# Nanobody substitutions against an HTH hxlR-type domain-containing protein

A proline at the start of a helix is the landmark of this site, offering a rigid, nonpolar ring to an approaching binder. The target was an HTH hxlR-type domain-containing protein, and the binder was a nanobody of 119 residues.

Target sequence: MRAGQRDAGREELRCAGALVRVFEILGKRWNGVILATLKSGPASFSEVARSVAGISDSVLSDRLSELVRVGLVIRTVVDARPPAVSYGLTPAGDALVLVLDELAGWADEHLPDA

Starting nanobody: EVQLVESGGGLVQAGGSLRLSCAASGFLSDDANYGWYRQAPGKQRVVVASISSDGYALYANSVKGRFTISRDNAKNTVYLQMNSLKPEDTAVYYCARLDKIGGIHYASWGQGTQVTVSS

The two are predicted to dock like this:
């Protein structure tokens, strides 16, 4: 195998590794819808729960915590009485949602309607 | 400790064009993305475009085909070329820079520049 082919193969393996990482997040049920819900701006837990049909509160709590940990969502305590919590997209989350918009557009063009 | 300064905003008639600039200074990593955001009065700040460290650009559907984000890494500057402007584009435009250091993301924001599109 030539050195250039090995280098190209290593580049392809690094790209596949990045895709694995992104689909570990997007492949979980609800994560894409949660991110899409936050696209319009910050929301409370109950606002997200109402927007994501069929998700339980315990699962939503786990998913939001994971999205915060990986840096796609930010949890903010709002100055209120009692204190309220708001969830919003980070700049990394905003960029990912733009990628998802591109993917949806590609799907509309190339995949059959459901 | 990153500073972002936007410029290039102003008043323009519908159908017109503006070019926004955002100059970054301070402690800048090599692995950074930029975004342009806008906030209309009484509304939430929303992303309109992003560009990766490698120059890959993405756009909100509302601005595709009209806006172009670009970057000049030598000047640490990101641009937003806005063509075919509509009154709905009226907002304060903010630049954001996302630095990735050791797997942690650090966000910096500019103070914003006003864009007003009259009909």
């Amino acid at each position: 195998m030539r050195a250039g082919q090995r280098d190209a193969g290593r580049e392809e393996l690094r790209c596949a590794g990045a895709l694995v990482r992104v689909f570990e997040i997007l492949g979980k049920r609800w994560n894409g819808v949660i991110l899409a819900t936050l696209k319009s701006g910050p929301a409370s837990f109950s606002e997200v729960a109402r927007s994501v049909a069929g998700i339980s509160d315990s699962v939503l709590s786990d998913r939001l915590s994971e999205l915060v940990r990986v840096g796609l969502v930010i949890r903010t305590v709002v100055d209120a009485r009692p204190p309220a919590v708001s969830y919003g997209l980070t700049p990394a989350g905003d960029a990912l949602v733009l990628v998802l918009d591109e993917l949806a557009g590609w799907a509309d063009e190339h995949l059959p309607d459901a | 400790e990153v500073q972002l300064v936007e410029s290039g905003g102003g008043l323009v008639q519908a159908g017109g064009s503006l070019r926004l600039s955002c100059a970054a200074s301070g402690f800048l990593s090599d692995d950074a993305n930029y975004g342009w955001y806008r906030q209309a009065p009484g509304k939430q700040r929303v992303v309109v475009a992003s560009i990766s460290s490698d120059g890959y650009a993405l756009y909100a559907n509302s601005v595709k085909g009209r806006f172009t984000i670009s970057r000049d890494n030598a000047k640490n500057t990101v641009y937003l070329q806005m063509n075919s402007l509509k009154p709905e584009d009226t907002a304060v435009y903010y630049c954001a820079r996302l630095d990735k250091i050791g797997g942690i993301h650090y966000a910096s924001w500019g103070q914003g520049t006003q864009v007003t599109v009259s009909s």

The structures and binding effects described here, however plausible, were computed rather than measured. Residues are numbered sequentially along each chain, not by an antibody scheme.

In the starting model, Leu98 and Ala107 of the binder's CDR3 lay against target Pro91. Along the same helix, framework Tyr37 hydrogen-bonded to target Asp94, framework Val47 met target Asp94 and Leu98, and framework Lys64 formed a salt bridge with target Glu102. Each mutant was made from the best design so far, called the template, and compared with it.

## 1. Leu98→Phe

Given Leu98→Phe, the nanobody was predicted to bind worse. This CDR3 leucine had rested on target Pro91 and Ala92, and the mutant could not be placed reliably. A larger, flat ring may have suited that surface less well than a branched aliphatic chain. The template kept its leucine.

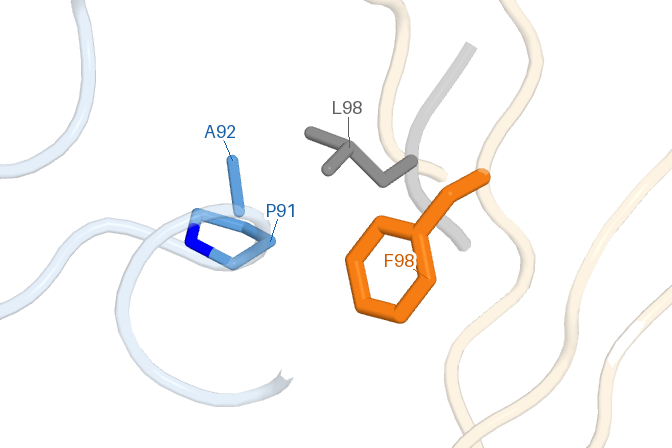
Binder Leu98→Phe, with the old side chain in gray, the new one in orange, and target Pro91 and Ala92 in blue. In every panel, a dashed line is a polar contact in that particular model; the discussion ignores those that don't recur across predictions.

## 2. Ser50→Arg

Introduced into CDR2, Ser50→Arg was a setback for predicted binding. The serine had only grazed target Ala95 and Leu98. No dependable structure emerged for the mutant, but a long, charged side chain was probably hard to accommodate beside those nonpolar residues. Serine stayed.

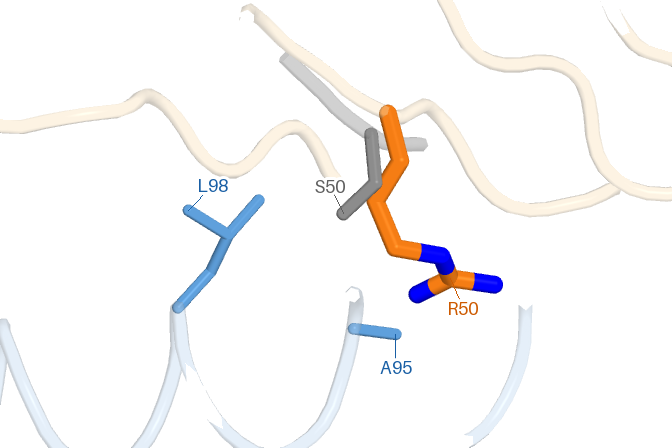
Binder Ser50→Arg beside target Ala95 and Leu98.

## 3. Leu58→Met

With Leu58→Met, modelled binding appeared diminished. The CDR2 leucine had lain across target Leu98, Val99 and Glu102, while the mutant's arrangement was uncertain. Methionine is also hydrophobic, so the loss may have reflected its greater flexibility or unbranched shape. The template was unchanged.

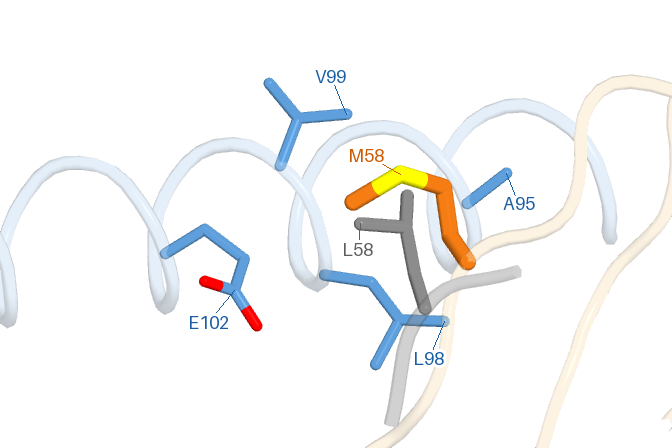
Binder Leu58→Met with target Ala95, Leu98, Val99 and Glu102.

## 4. Ala107→Leu

Ala107→Leu gave a better predicted binder. The CDR3 alanine had reached only target Pro91, whereas leucine spanned both that proline and Ile74 on a target strand, presumably burying more nonpolar surface. Elsewhere, binder Gln44 gained a hydrogen bond to the backbone of target Ser40, and binder His105 gained contact with target Val70. This mutant became the template.

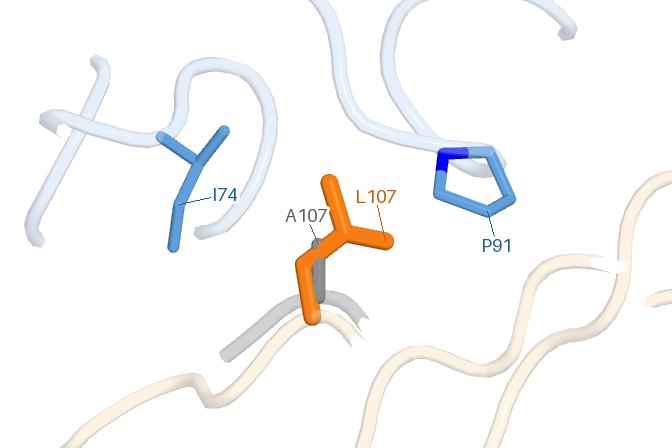
Binder Ala107→Leu with target Ile74 and Pro91, the old binder superimposed on the new pose.

## 5. His105→Asn

Carrying His105→Asn, the nanobody was expected to bind far worse. The CDR3 histidine had sat against target Val70 and Gly71, where a helix gives way to a loop. The mutant had no trustworthy pose, though the smaller amide plausibly failed to reproduce the fit of the imidazole ring. Histidine was retained.

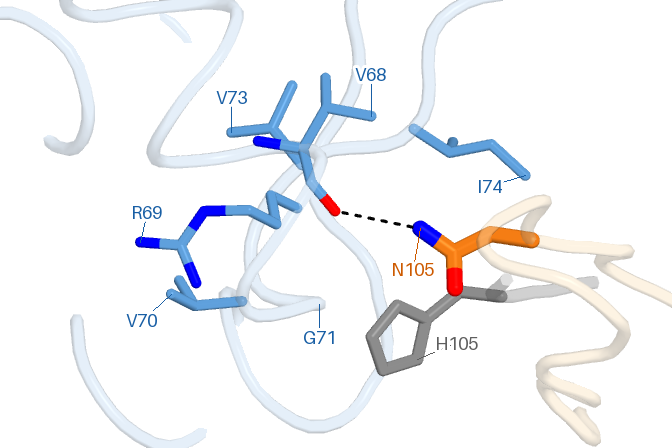
Binder His105→Asn near target Arg69, Val70, Gly71 and Ile74.

## 6. Asn33→Asp

In CDR1, Asn33→Asp was a step back for computed binding and was not kept. Both side chains merely brushed target Ala92, so the contacts did not explain the difference. Because the two are nearly identical in shape, the added negative charge was the likeliest cause.

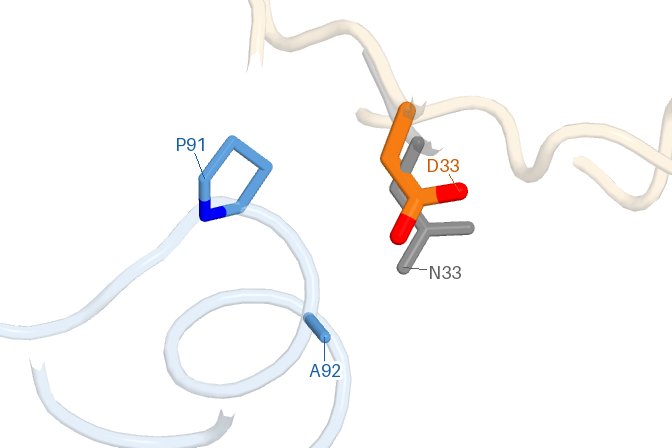
Binder Asn33→Asp beside target Pro91 and Ala92.

## 7. Ser50→Leu

In the presence of Ser50→Leu, predicted binding fell sharply. In this template the serine lightly touched target Pro91 and Ala95, and with leucine the complex could not be modelled with confidence. A charged and a nonpolar replacement had now both fared poorly, which suggested that bulk was the problem. The template stood.

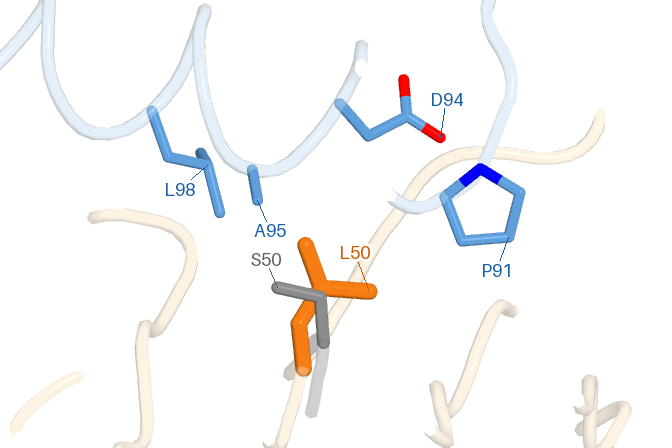
Binder Ser50→Leu with target Pro91, Asp94, Ala95 and Leu98.

## 8. Gly35→Trp

Gly35→Trp made a far worse predicted binder. The CDR1 glycine had been just within reach of target Pro91. The mutant's pose was unresolved, but an indole probably needed more room than this close approach allowed. Glycine remained.

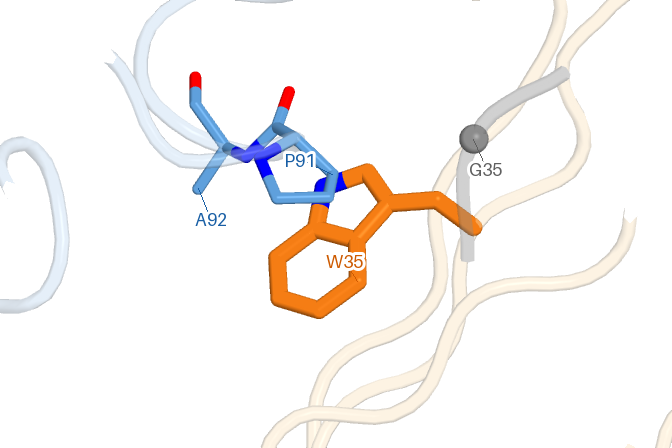
Binder Gly35→Trp near target Pro91 and Ala92.

## 9. Asn33→Val

Given Asn33→Val, the nanobody was predicted to bind better. Where asparagine had skimmed target Ala92, valine settled against target Pro91. A compact hydrophobic side chain seemed a better partner for the proline ring than a polar amide. The substitution joined Ala107→Leu in the template.

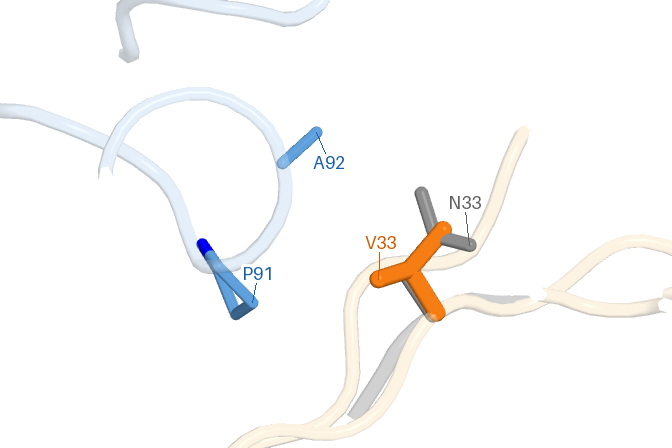
Binder Asn33→Val with target Pro91 and Ala92.

## 10. Gly102→Asp

Introduced into CDR3, Gly102→Asp was essentially neutral for predicted binding. Neither residue made a persistent contact with the target, which probably explained why the added charge mattered so little. The substitution was not carried forward.

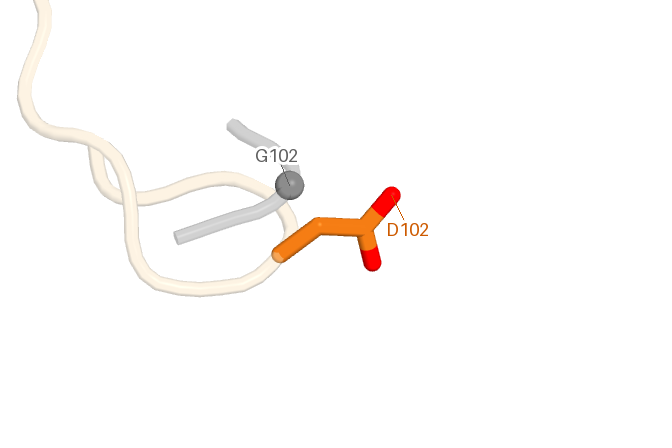
Binder Gly102→Asp, with no target residue close enough to be drawn.

## 11. Val33→Glu

With Val33→Glu, modelled binding appeared greatly diminished. Glutamate kept the contact with target Pro91, reached target Ala92 and hydrogen-bonded to its backbone, but binder His105 lost its contact with target Val70. The cost of desolvating a carboxylate may have outweighed the new bond, in keeping with the earlier result for aspartate here. The template kept valine.

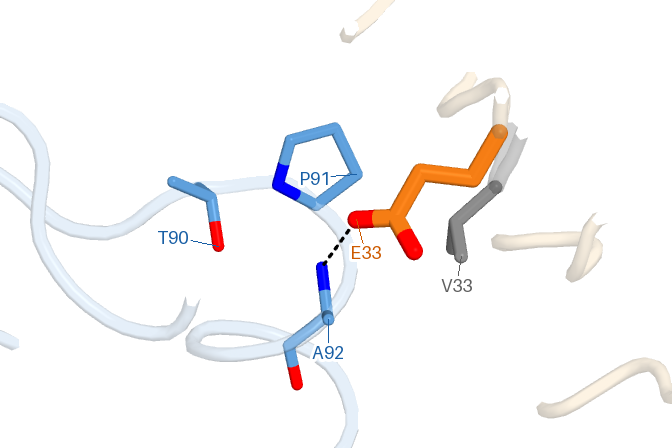
Binder Val33→Glu beside target Thr90, Pro91 and Ala92.

## 12. Ser50→Leu

Ser50→Leu, now in the template containing Val33, again gave a far worse predicted binder. This time the leucine could be placed, pressing on target Pro91, Asp94 and Ala95, where serine had made only glancing contact with the proline and alanine. Meanwhile, binder Val47 lost contact with target Leu98. The extra bulk apparently disturbed the framework's seating on the helix, and serine was retained.

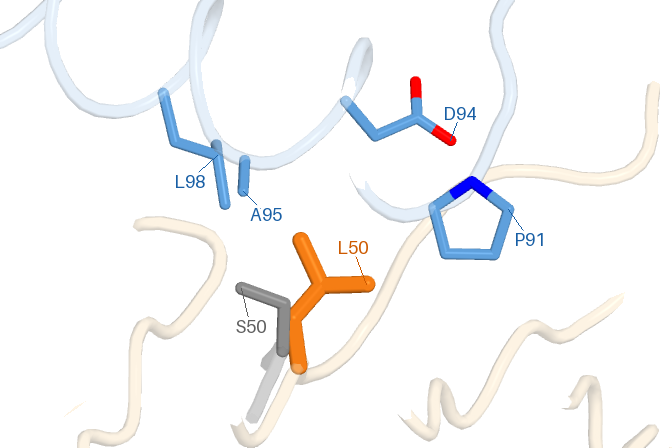
Binder Ser50→Leu among target Pro91, Asp94, Ala95 and Leu98.

## 13. His105→Arg

Carrying His105→Arg, the nanobody was expected to bind far worse. Arginine preserved the contacts with target Val70 and Gly71 and added hydrogen bonds to the backbone of target Arg69 and Val70, while binder Leu58 gained contact with target Leu98. These contacts did not account for the loss. Immobilizing and partly burying a long, charged chain may have been costly where a compact ring had fitted. Histidine stayed.

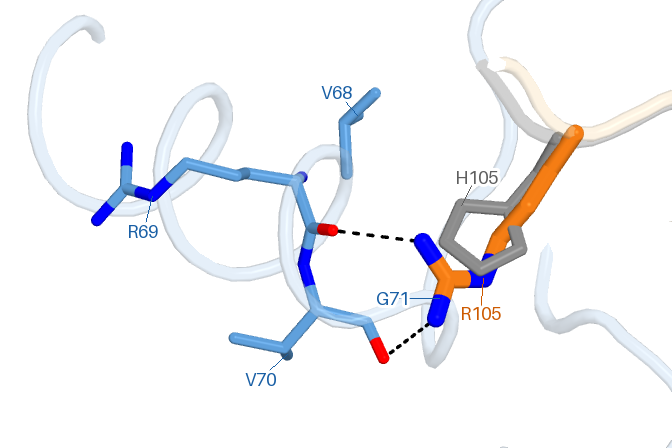
Binder His105→Arg with target Val68, Arg69, Val70 and Gly71.

## 14. Gly35→Phe

Placed in CDR1, Gly35→Phe was a large setback for computed binding and was dropped. Glycine had made marginal contact with target Pro91, and the mutant yielded no reliable arrangement. As with tryptophan, crowding was the simplest interpretation.

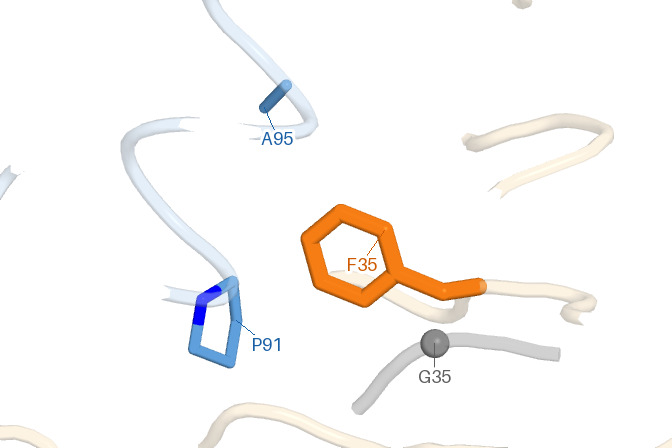
Binder Gly35→Phe near target Pro91 and Ala95.

## 15. Gly35→Met

In the presence of Gly35→Met, predicted binding was much weaker. Methionine lay against target Pro91, which glycine had only brushed, but the nanobody shifted. Binder Val33, Leu58 and Leu98 lost their respective contacts with target Pro91, Ala95 and Thr90. In exchange, binder Gln44, Leu58 and Asn61 met target Pro42, Leu98 and Asp101, respectively. Even a flexible side chain seemed to fit only by displacing the binder, and the template kept glycine.

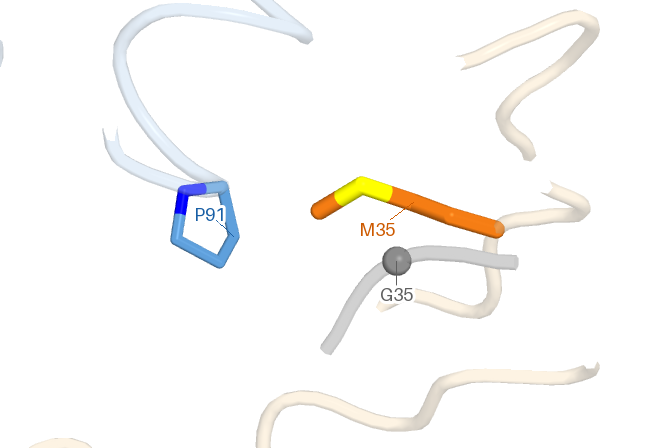
Binder Gly35→Met beside target Pro91.

## 16. Asp54→Ser

Asp54→Ser gave a better predicted binder and entered the template. Neither side chain at this CDR2 position engaged the target consistently, so direct contacts offered no explanation. Removing a negative charge might have eased longer-range repulsion from the acidic target helix, or altered the loop's conformational preferences.

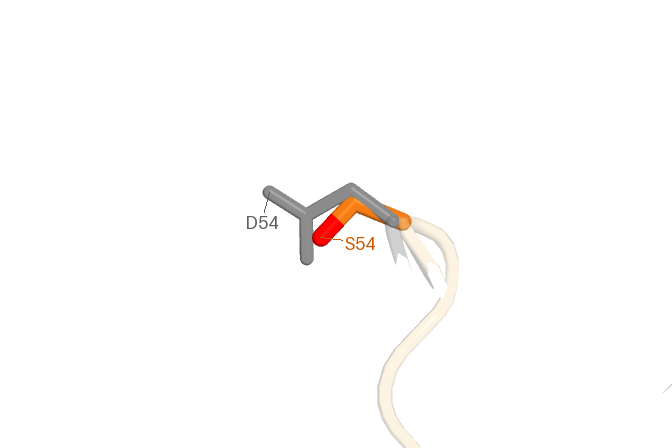
Binder Asp54→Ser, with no target residue near enough to be shown.

## What this target wants from a binder

The highest-ranked design carried Asn33→Val + Asp54→Ser + Ala107→Leu. It was predicted to bind far better than the starting nanobody, and its interface was modelled with confidence.

Final nanobody: EVQLVESGGGLVQAGGSLRLSCAASGFLSDDAVYGWYRQAPGKQRVVVASISSSGYALYANSVKGRFTISRDNAKNTVYLQMNSLKPEDTAVYYCARLDKIGGIHYLSWGQGTQVTVSS

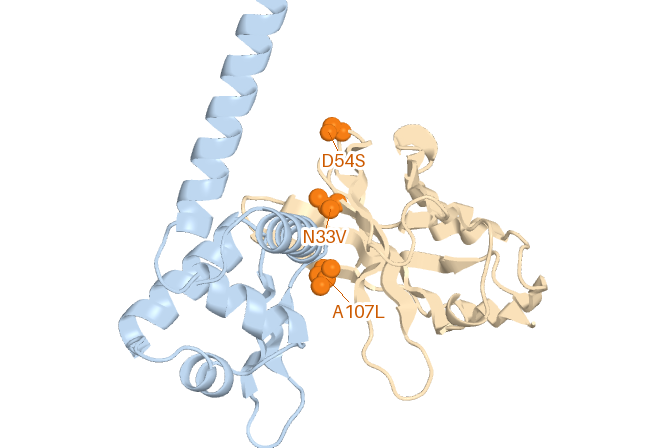
The whole final complex, with the target in pale blue, the binder in pale orange and the side chains that differ from the start as orange spheres.

The predictions favored branched aliphatic side chains around target Pro91: valine at binder position 33 and leucines at 98 and 107, the last also reaching target Ile74. They preferred binder His105 against target Val70 and Gly71, and binder Leu58 against target Ala95 and Val99. Outside the direct contacts, serine was preferred to aspartate at binder position 54.

The framework supplied the polar anchors, pairing binder Tyr37 with target Asp94, binder Gln44 with the backbone of target Ser40, and binder Lys64 with target Glu102. Binder Val47 added packing along the helix. None of these was varied, so their importance was inferred from the structure alone.

The predictions argued against bulk at binder Gly35 and Ser50, a carboxylate at position 33, asparagine or arginine at 105, phenylalanine at 98 and methionine at 58. Extra contacts alone did not ensure better computed binding. The models favored a close nonpolar fit around the proline, with small residues at binder positions 35 and 50 apparently leaving room for the target helix.